Q: The target is a bacterial toxin, or possibly one domain of it: MSRYIFSKEAEKDLIAIYRYGYLNYGENQAERYQQALKRKCQFLSDNPYLYRERTEFNPPMRFHPHQKHLIIYLAKSDHILIVRILHELMDVEQNLDA
The starting design is an 81-residue minibinder: MGLREIKRLAKKLRAAKTVAAKRKWVSRLKAALIAFGDASRDPKERALAEHMRTNGKLDLDDQVNVALVFASYLLKKYGLN

This is the structural model for those sequences.
């Protein structure tokens, strides 16, 4: 089974998403959304090349929309690296300054 | 919906040359793939259906590629390729 790793920035993104969901929709909804995000990350790790690279970025990154968020990741030889998890309304270029 | 229908729809989608034809056949193939995966006892096939059901907005090229990749995977696995 392939695996995924969150970058430090993606960990902060995940915390912020959980906190927002908790404060606005309650603990149960926030937990369900976080688990759904993690299941999606696992699926992407099992299918790392399914979605194309976006070559306008350096390094080229793969993007996957899940509900209200965009999962941004890199395929590595033995895992995927989740680079960011951005809200669908965020400016991707401004938020990918790494 | 079964694997023979998935094979037929995948053939139609691969032959599609216009945006309208691609949208038509990818929609039907996606529905057939989800129905197959939802009925499957294989956790990987159920996960395929969940993935397709829970995607956000994909552009048409990604929709077509994903549907054909999953169709090819299933057809090869069950010997109908």
């Amino acid at each position: 089974m392939s695996r995924y790793i969150f970058s430090k920035e993606a960990e902060k993104d995940l915390i912020a998403i959980y906190r927002y969901g908790y404060l606005n929709y309650g603990e149960n909804q926030a937990e369900r959304y976080q688990q759904a995000l993690k299941r999606k990350c696992q699926f992407l790790s099992d299918n790392p090349y399914l979605y194309r690279e976006r070559t306008e970025f350096n390094p080229p990154m793969r993007f996957h929309p899940h509900q209200k968020h965009l999962i941004i990741y890199l395929a590595k030889s033995d895992h995927i690296l989740i680079v960011r998890i951005l809200h669908e309304l965020m400016d991707v270029e401004q938020n990918l300054d790494a | 919906m079964g694997l023979r229908e998935i094979k037929r729809l995948a053939k139609k989608l691969r032959a599609a040359k216009t945006v309208a034809a691609k949208r038509k056949w990818v929609s039907r193939l996606k529905a057939a793939l989800i129905a197959f995966g939802d009925a499957s006892r294989d956790p990987k096939e159920r996960a395929l259906a969940e993935h397709m059901r829970t995607n956000g907005k994909l552009d048409l090229d990604d929709q077509v590629n994903v549907a054909l990749v999953f169709a090819s995977y299933l057809l090869k696995k069950y010997g109908l390729n």
How does it sit on the toxin?

A: Every structure and binding effect here is computed, and none is measured. The binder uses helices 3 and 4 and the loop between them. On helix 3, Ala47 and His51 rest against target Phe43. In the loop, Leu58 touches target Tyr51 and Pro65, while Asp59 pairs with target Arg52. On helix 4, Asn65, Val66, Val69 and Phe70 gather around target Leu50.

Q: What does H51V do on helix 3?

A: His51 hydrogen-bonds to target Lys40 and Tyr51 and also lies against target Phe43 and His64. Valine is predicted to be very damaging. The mutant has no reliable placement on the toxin, probably because a short, branched side chain supplies neither the ring's flat surface nor its hydrogen bonds. The starting design remains the incumbent, the best so far.

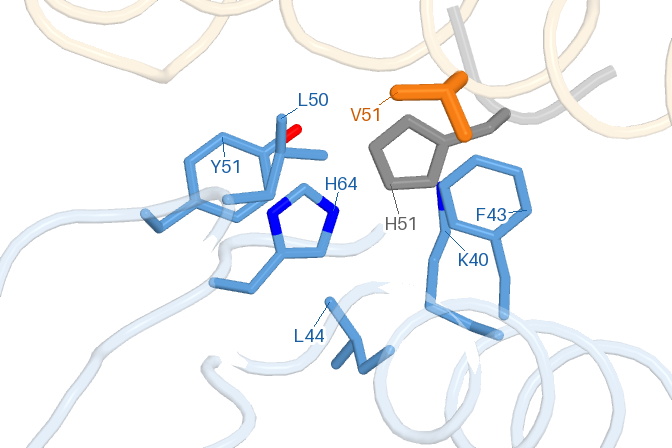
H51V laid onto the earlier pose near target Lys40, Phe43, Tyr51 and His64, with the old side chain gray, the new one orange and target residues blue. The close-ups each come from a single predicted structure, whose polar contacts are dashed; a bond that most other predictions lack is treated as absent in the text.

Q: And A47Y, a turn earlier?

A: Ala47 touches the ring of target Phe43. Tyrosine brings a large predicted loss, with no convincing bound arrangement. A space that suits a methyl group may be too tight for a second ring.

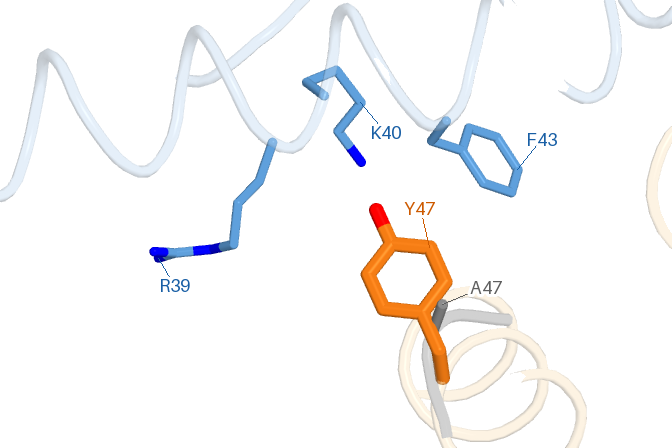
A47Y with target Arg39, Lys40 and Phe43.

Q: How does G56L fare in the loop?

A: Gly56 shares a backbone hydrogen bond with target Pro65. Leucine is predicted to be tolerated, and the incumbent stays. Leu56 makes no lasting contact, and binder Glu50 and Thr54 lose their links to target Arg39 and Lys40. Meanwhile, binder Leu48 meets target Leu50, and binder Asp59 and Asp62 gain salt bridges to target Arg54 and Arg52, respectively. These changes may roughly cancel.

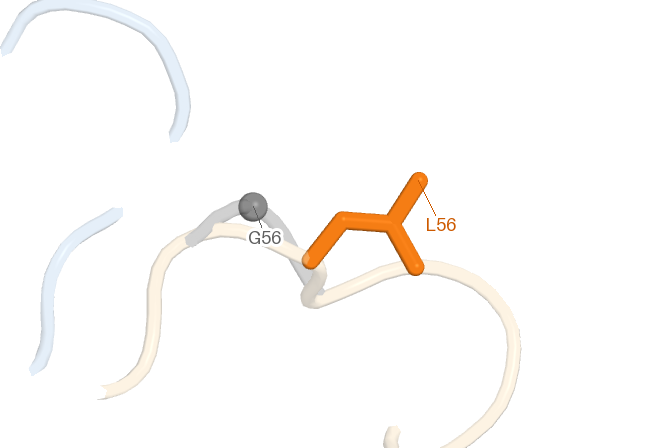
G56L, with the old binder laid onto the new pose.

Q: What about V66G on helix 4?

A: Val66 sits against target Leu50 and Tyr51. The predicted effect is positive, and this mutant becomes the incumbent. The pose shifts, and Gly66 forms a backbone hydrogen bond with target Leu50. Binder Lys44 now bonds to the backbone of target Asp46, and binder Leu48 settles against target Asn47 and Leu50. Binder Glu50 and His51 give up their bonds to target Arg39 and Lys40. Glycine usually destabilizes a helix, but here removing the side chain probably lets the backbones approach more closely.

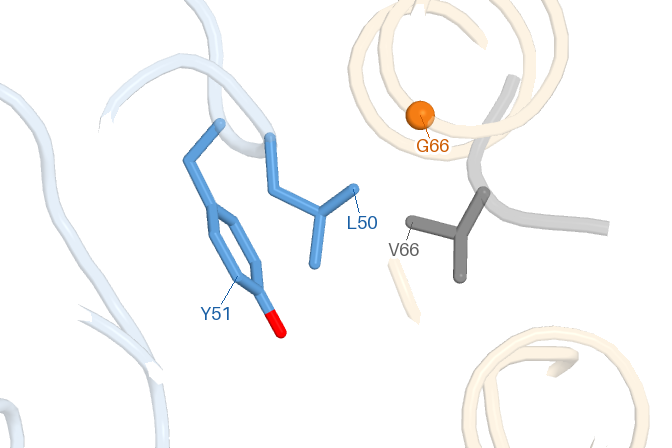
V66G beside target Leu50 and Tyr51.

Q: Suppose A47E, H51A and G66V come together?

A: Ala47 touches target Phe43, His51 now contacts target Phe43, Leu50 and Tyr51, and Gly66 bonds to target Leu50. The combination is predicted to be severely damaging, and no dependable pose emerges. A charge beside a hydrophobic ring, the missing histidine and the restored valine could each contribute.

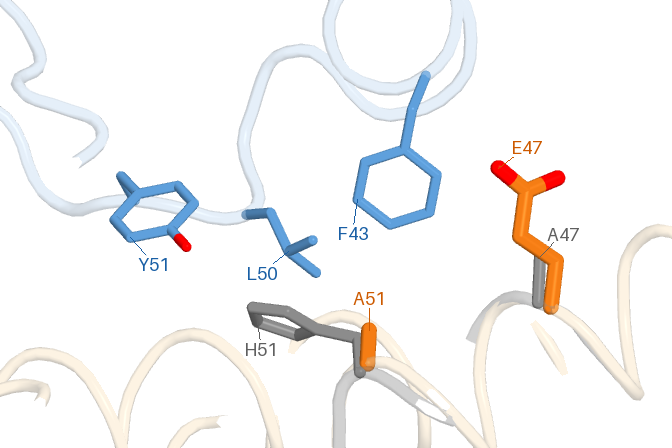
H51A and A47E laid onto the earlier pose near target Phe43, Leu50 and Tyr51.

Q: And G66L alone?

A: Gly66 meets target Leu50 backbone to backbone. The predicted effect of leucine is strongly negative, leaving the binder's position uncertain. With glycine ahead of valine and leucine far behind glycine, the likely explanation is a lack of room.

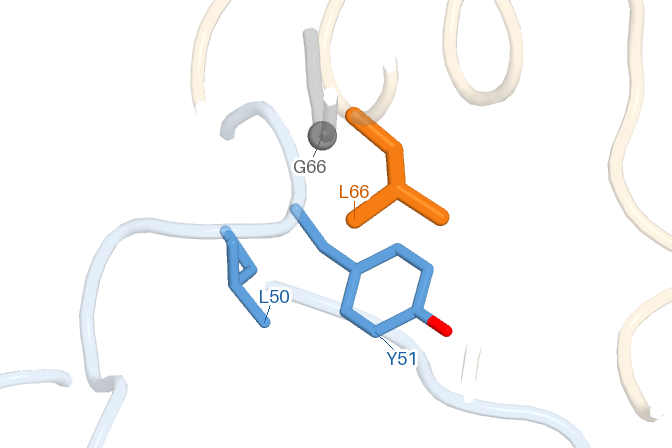
G66L next to target Leu50 and Tyr51.

Q: What happens with A47I, L48S and G66L?

A: Ala47 and Leu48 both lean on target Phe43, with Leu48 also reaching target Asn47 and Leu50, and Gly66 holds its backbone bond. The result is a large predicted loss, without a trustworthy complex. G66L is enough for that by itself, so this mutant says little about the other mutations.

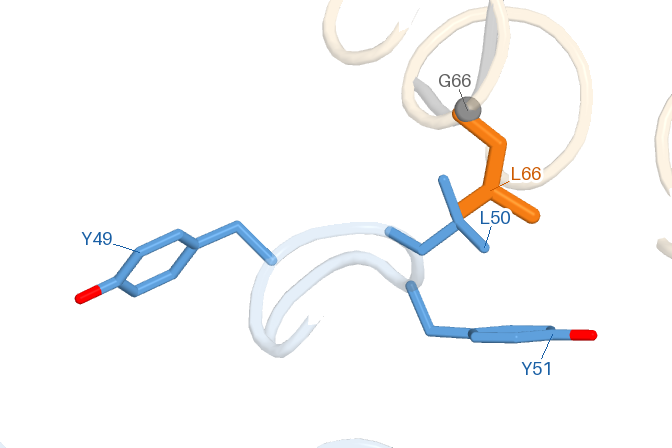
G66L laid onto the earlier pose by target Tyr49, Leu50 and Tyr51.

Q: What does D62S do on helix 4?

A: Asp62 lies against target Tyr51 and Arg52, holding the arginine by both a salt bridge and a hydrogen bond to its backbone. Serine is predicted to be highly damaging, and no clear binding mode remains. Being neutral and shorter, it probably cannot keep that grip.

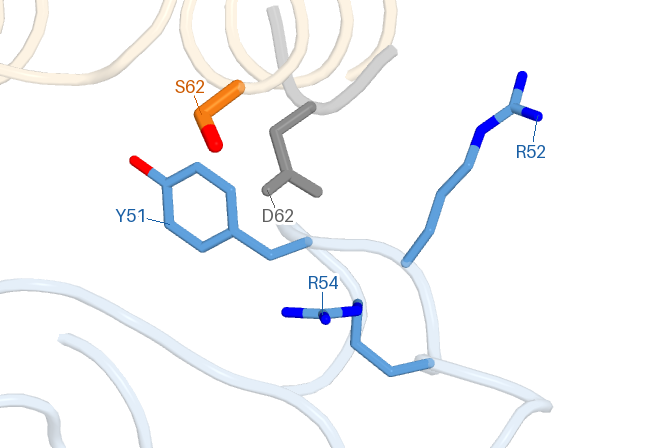
D62S with target Tyr51, Arg52 and Arg54.

Q: How about A47L, L58F and D59N?

A: Ala47 contacts target Phe43, Leu58 touches target Tyr51 and Pro65, and Asp59 forms salt bridges with target Arg52 and Arg54. The predicted effect is sharply negative. The mutant cannot be placed reliably, and either the added bulk or the lost charge could be responsible.

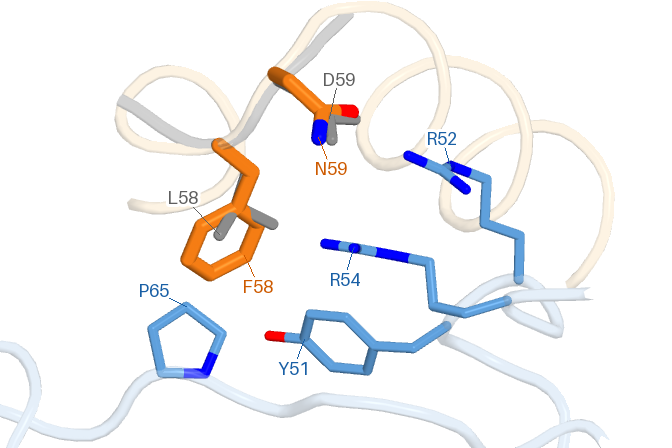
L58F and D59N laid onto the earlier pose near target Tyr51, Arg52, Arg54 and Pro65.

Q: And D59S by itself?

A: From the loop, Asp59 pairs with target Arg52 and Arg54. Serine gives a large predicted loss and no settled pose. This suggests that the arginines need a negative partner here, and that a small polar group is no substitute.

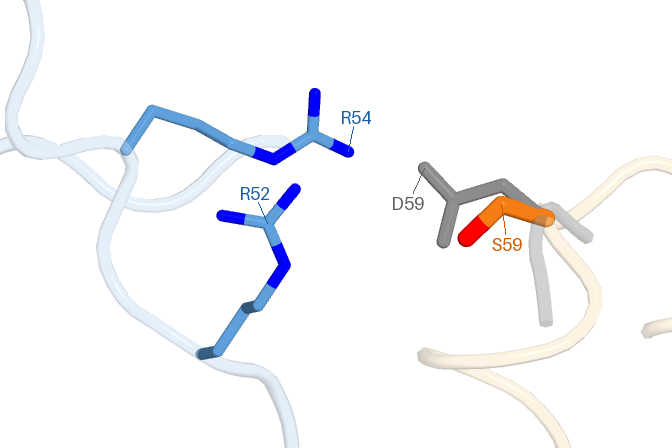
D59S beside target Arg52 and Arg54.

Q: What comes of H51Y, D61W and N65M?

A: His51 rests on target Phe43, Leu50 and Tyr51. On helix 4, Asp61 and Asn65 touch target Arg52, and Asn65 also hydrogen-bonds to the backbone of target Tyr49 and Leu50. Together the mutations are predicted to be very damaging, with no credible bound position. Methionine cannot reproduce the amide's bonds, and the larger rings may crowd the interface, but their effects cannot be separated.

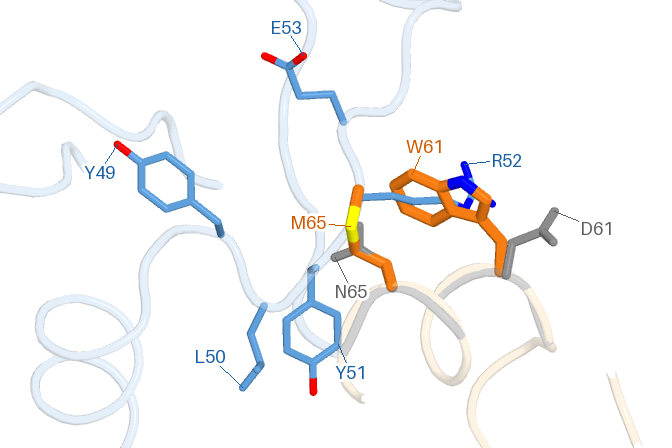
N65M and D61W laid onto the earlier pose by target Tyr49, Leu50, Tyr51 and Arg52.

Q: What about L58D, N65H and L80A?

A: Leu58 lies against target Tyr51 and Pro65, Asn65 bonds to the backbone of target Tyr49 and Leu50, and Leu80, near the binder's end, has no regular partner on the toxin. This mutant is predicted to be advantageous, and all three mutations pass into the new incumbent.

Asp58 touches and hydrogen-bonds to target Tyr51, and binder His51 regains its bond to that tyrosine. His65 contacts target Tyr51 and Arg52 and keeps the bond to target Tyr49, but not to Leu50. The bonds from binder Asp62 and Gly66 to the target backbone also disappear. Ala80 stays clear of the toxin. The new bonds around the tyrosine may outweigh those lost, though no mutation is isolated here.

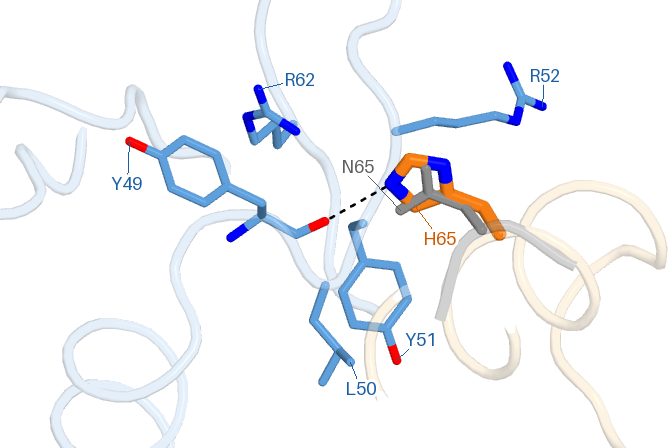
N65H with target Tyr49, Leu50, Tyr51 and Arg52.

Q: How do L48S, D58F and D61Y fare?

A: Leu48 covers target Phe43, Asn47 and Leu50, Asp58 bonds to target Tyr51, and Asp61 touches target Arg52. The predicted loss is large, and the bound arrangement becomes uncertain. Serine offers less hydrophobic surface, while the aromatic rings replace acids near a positively charged patch. Any of these could matter.

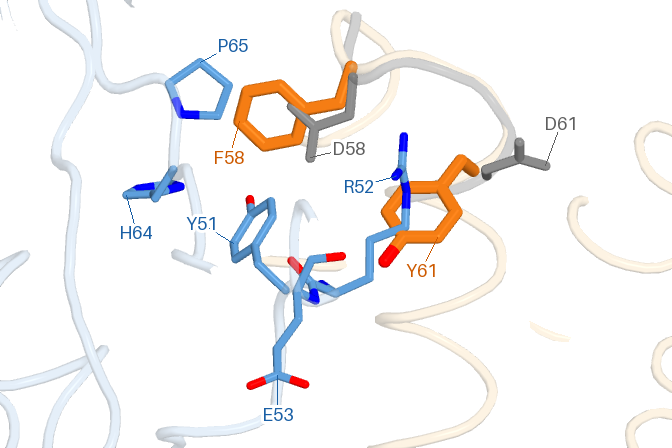
D61Y and D58F laid onto the earlier pose near target Tyr51, Arg52, His64 and Pro65.

Q: What does H65I do?

A: His65 bonds to the backbone of target Tyr49 and lies against target Tyr51 and Arg52. Isoleucine is predicted to be strongly damaging, and no reliable pose results. Its side chain cannot hydrogen-bond, which probably leaves the target backbone there without a partner.

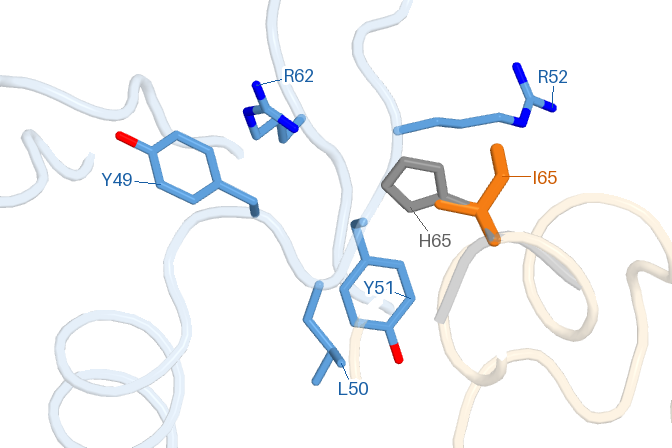
H65I laid onto the earlier pose beside target Tyr49, Leu50, Tyr51 and Arg52.

Q: And H65N?

A: This replaces the same histidine, with its contacts to target Tyr49, Tyr51 and Arg52, by the original asparagine. It brings a predicted gain and becomes the incumbent. Asn65 again bonds to the backbone of target Tyr49 and Leu50, and binder Asp62 and Gly66 recover their bonds to the backbone of target Arg52 and Leu50. The compact amide seems to fit this loop better than a ring does. The earlier predicted gain therefore appears to come from L58D or L80A, more plausibly L58D because it touches the toxin.

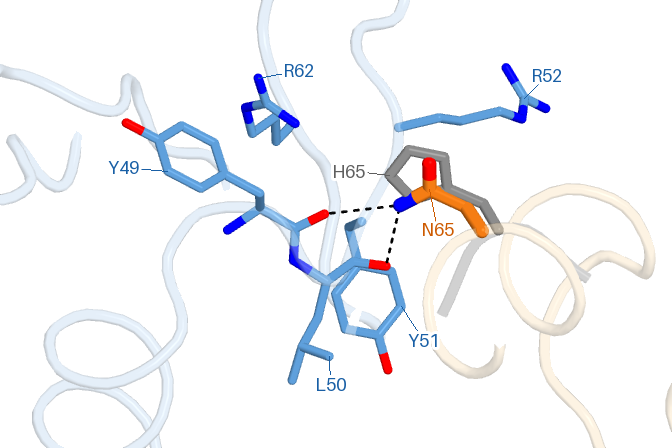
H65N with target Tyr49, Leu50, Tyr51 and Arg52.

Q: What about N81Q?

A: Asn81 ends the binder and has no stable contact with the toxin. Glutamine is predicted to be tolerated, leaving the incumbent in place. It makes no lasting contact either, which probably explains the neutral result.

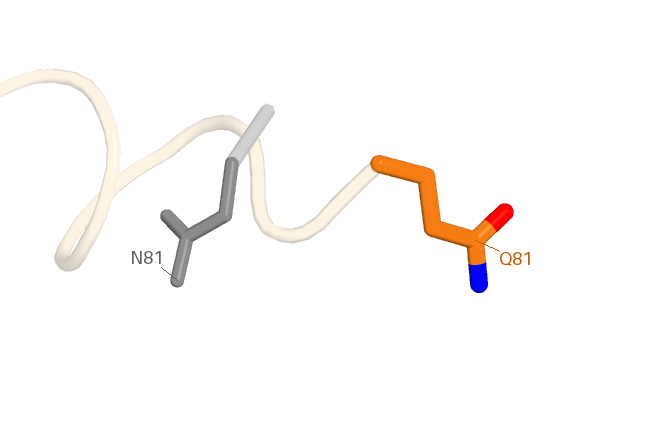
N81Q, with the old binder laid onto the new pose.

Q: Which design comes out best overall?

A: The one carrying V66G, L58D and L80A, which has a confidently modelled interface and a large predicted gain over the start: MGLREIKRLAKKLRAAKTVAAKRKWVSRLKAALIAFGDASRDPKERALAEHMRTNGKDDLDDQVNGALVFASYLLKKYGAN

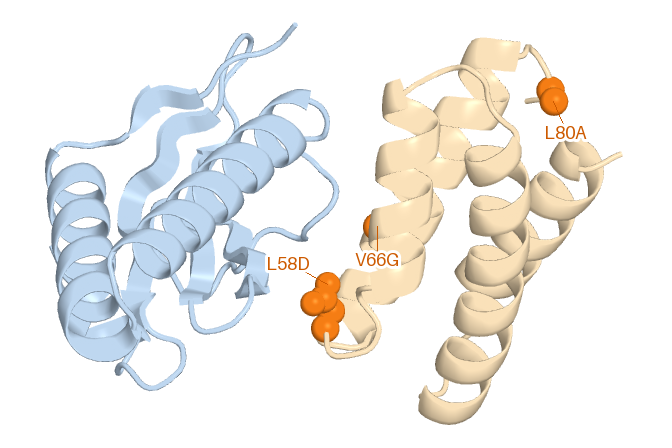
The whole final complex, with the target pale blue, the binder pale orange and side chains that differ from the start as orange spheres.

Q: What does this target want from a binder?

A: The predictions favor a close fit against the target loop from Tyr49 to Arg52, with binder Gly66 leaving room and binder Asn65 hydrogen-bonding to the loop's backbone. They favor aspartates at binder positions 59 and 62 for salt bridges to target Arg52. Target Tyr51 is best served by binder His51 and, less certainly, Asp58, which both touch it and hydrogen-bond to it. Around these, binder Ala47, Leu48 and Val69 cover the hydrophobic patch at target Phe43 and Leu50, although the support for Leu48 and Val69 comes mainly from modelled contacts.

The predictions argue against bulk at binder positions 47 and 66, against removing the charge at 59 or 62, and against aliphatic side chains in place of the hydrogen-bonding ones at 51 and 65.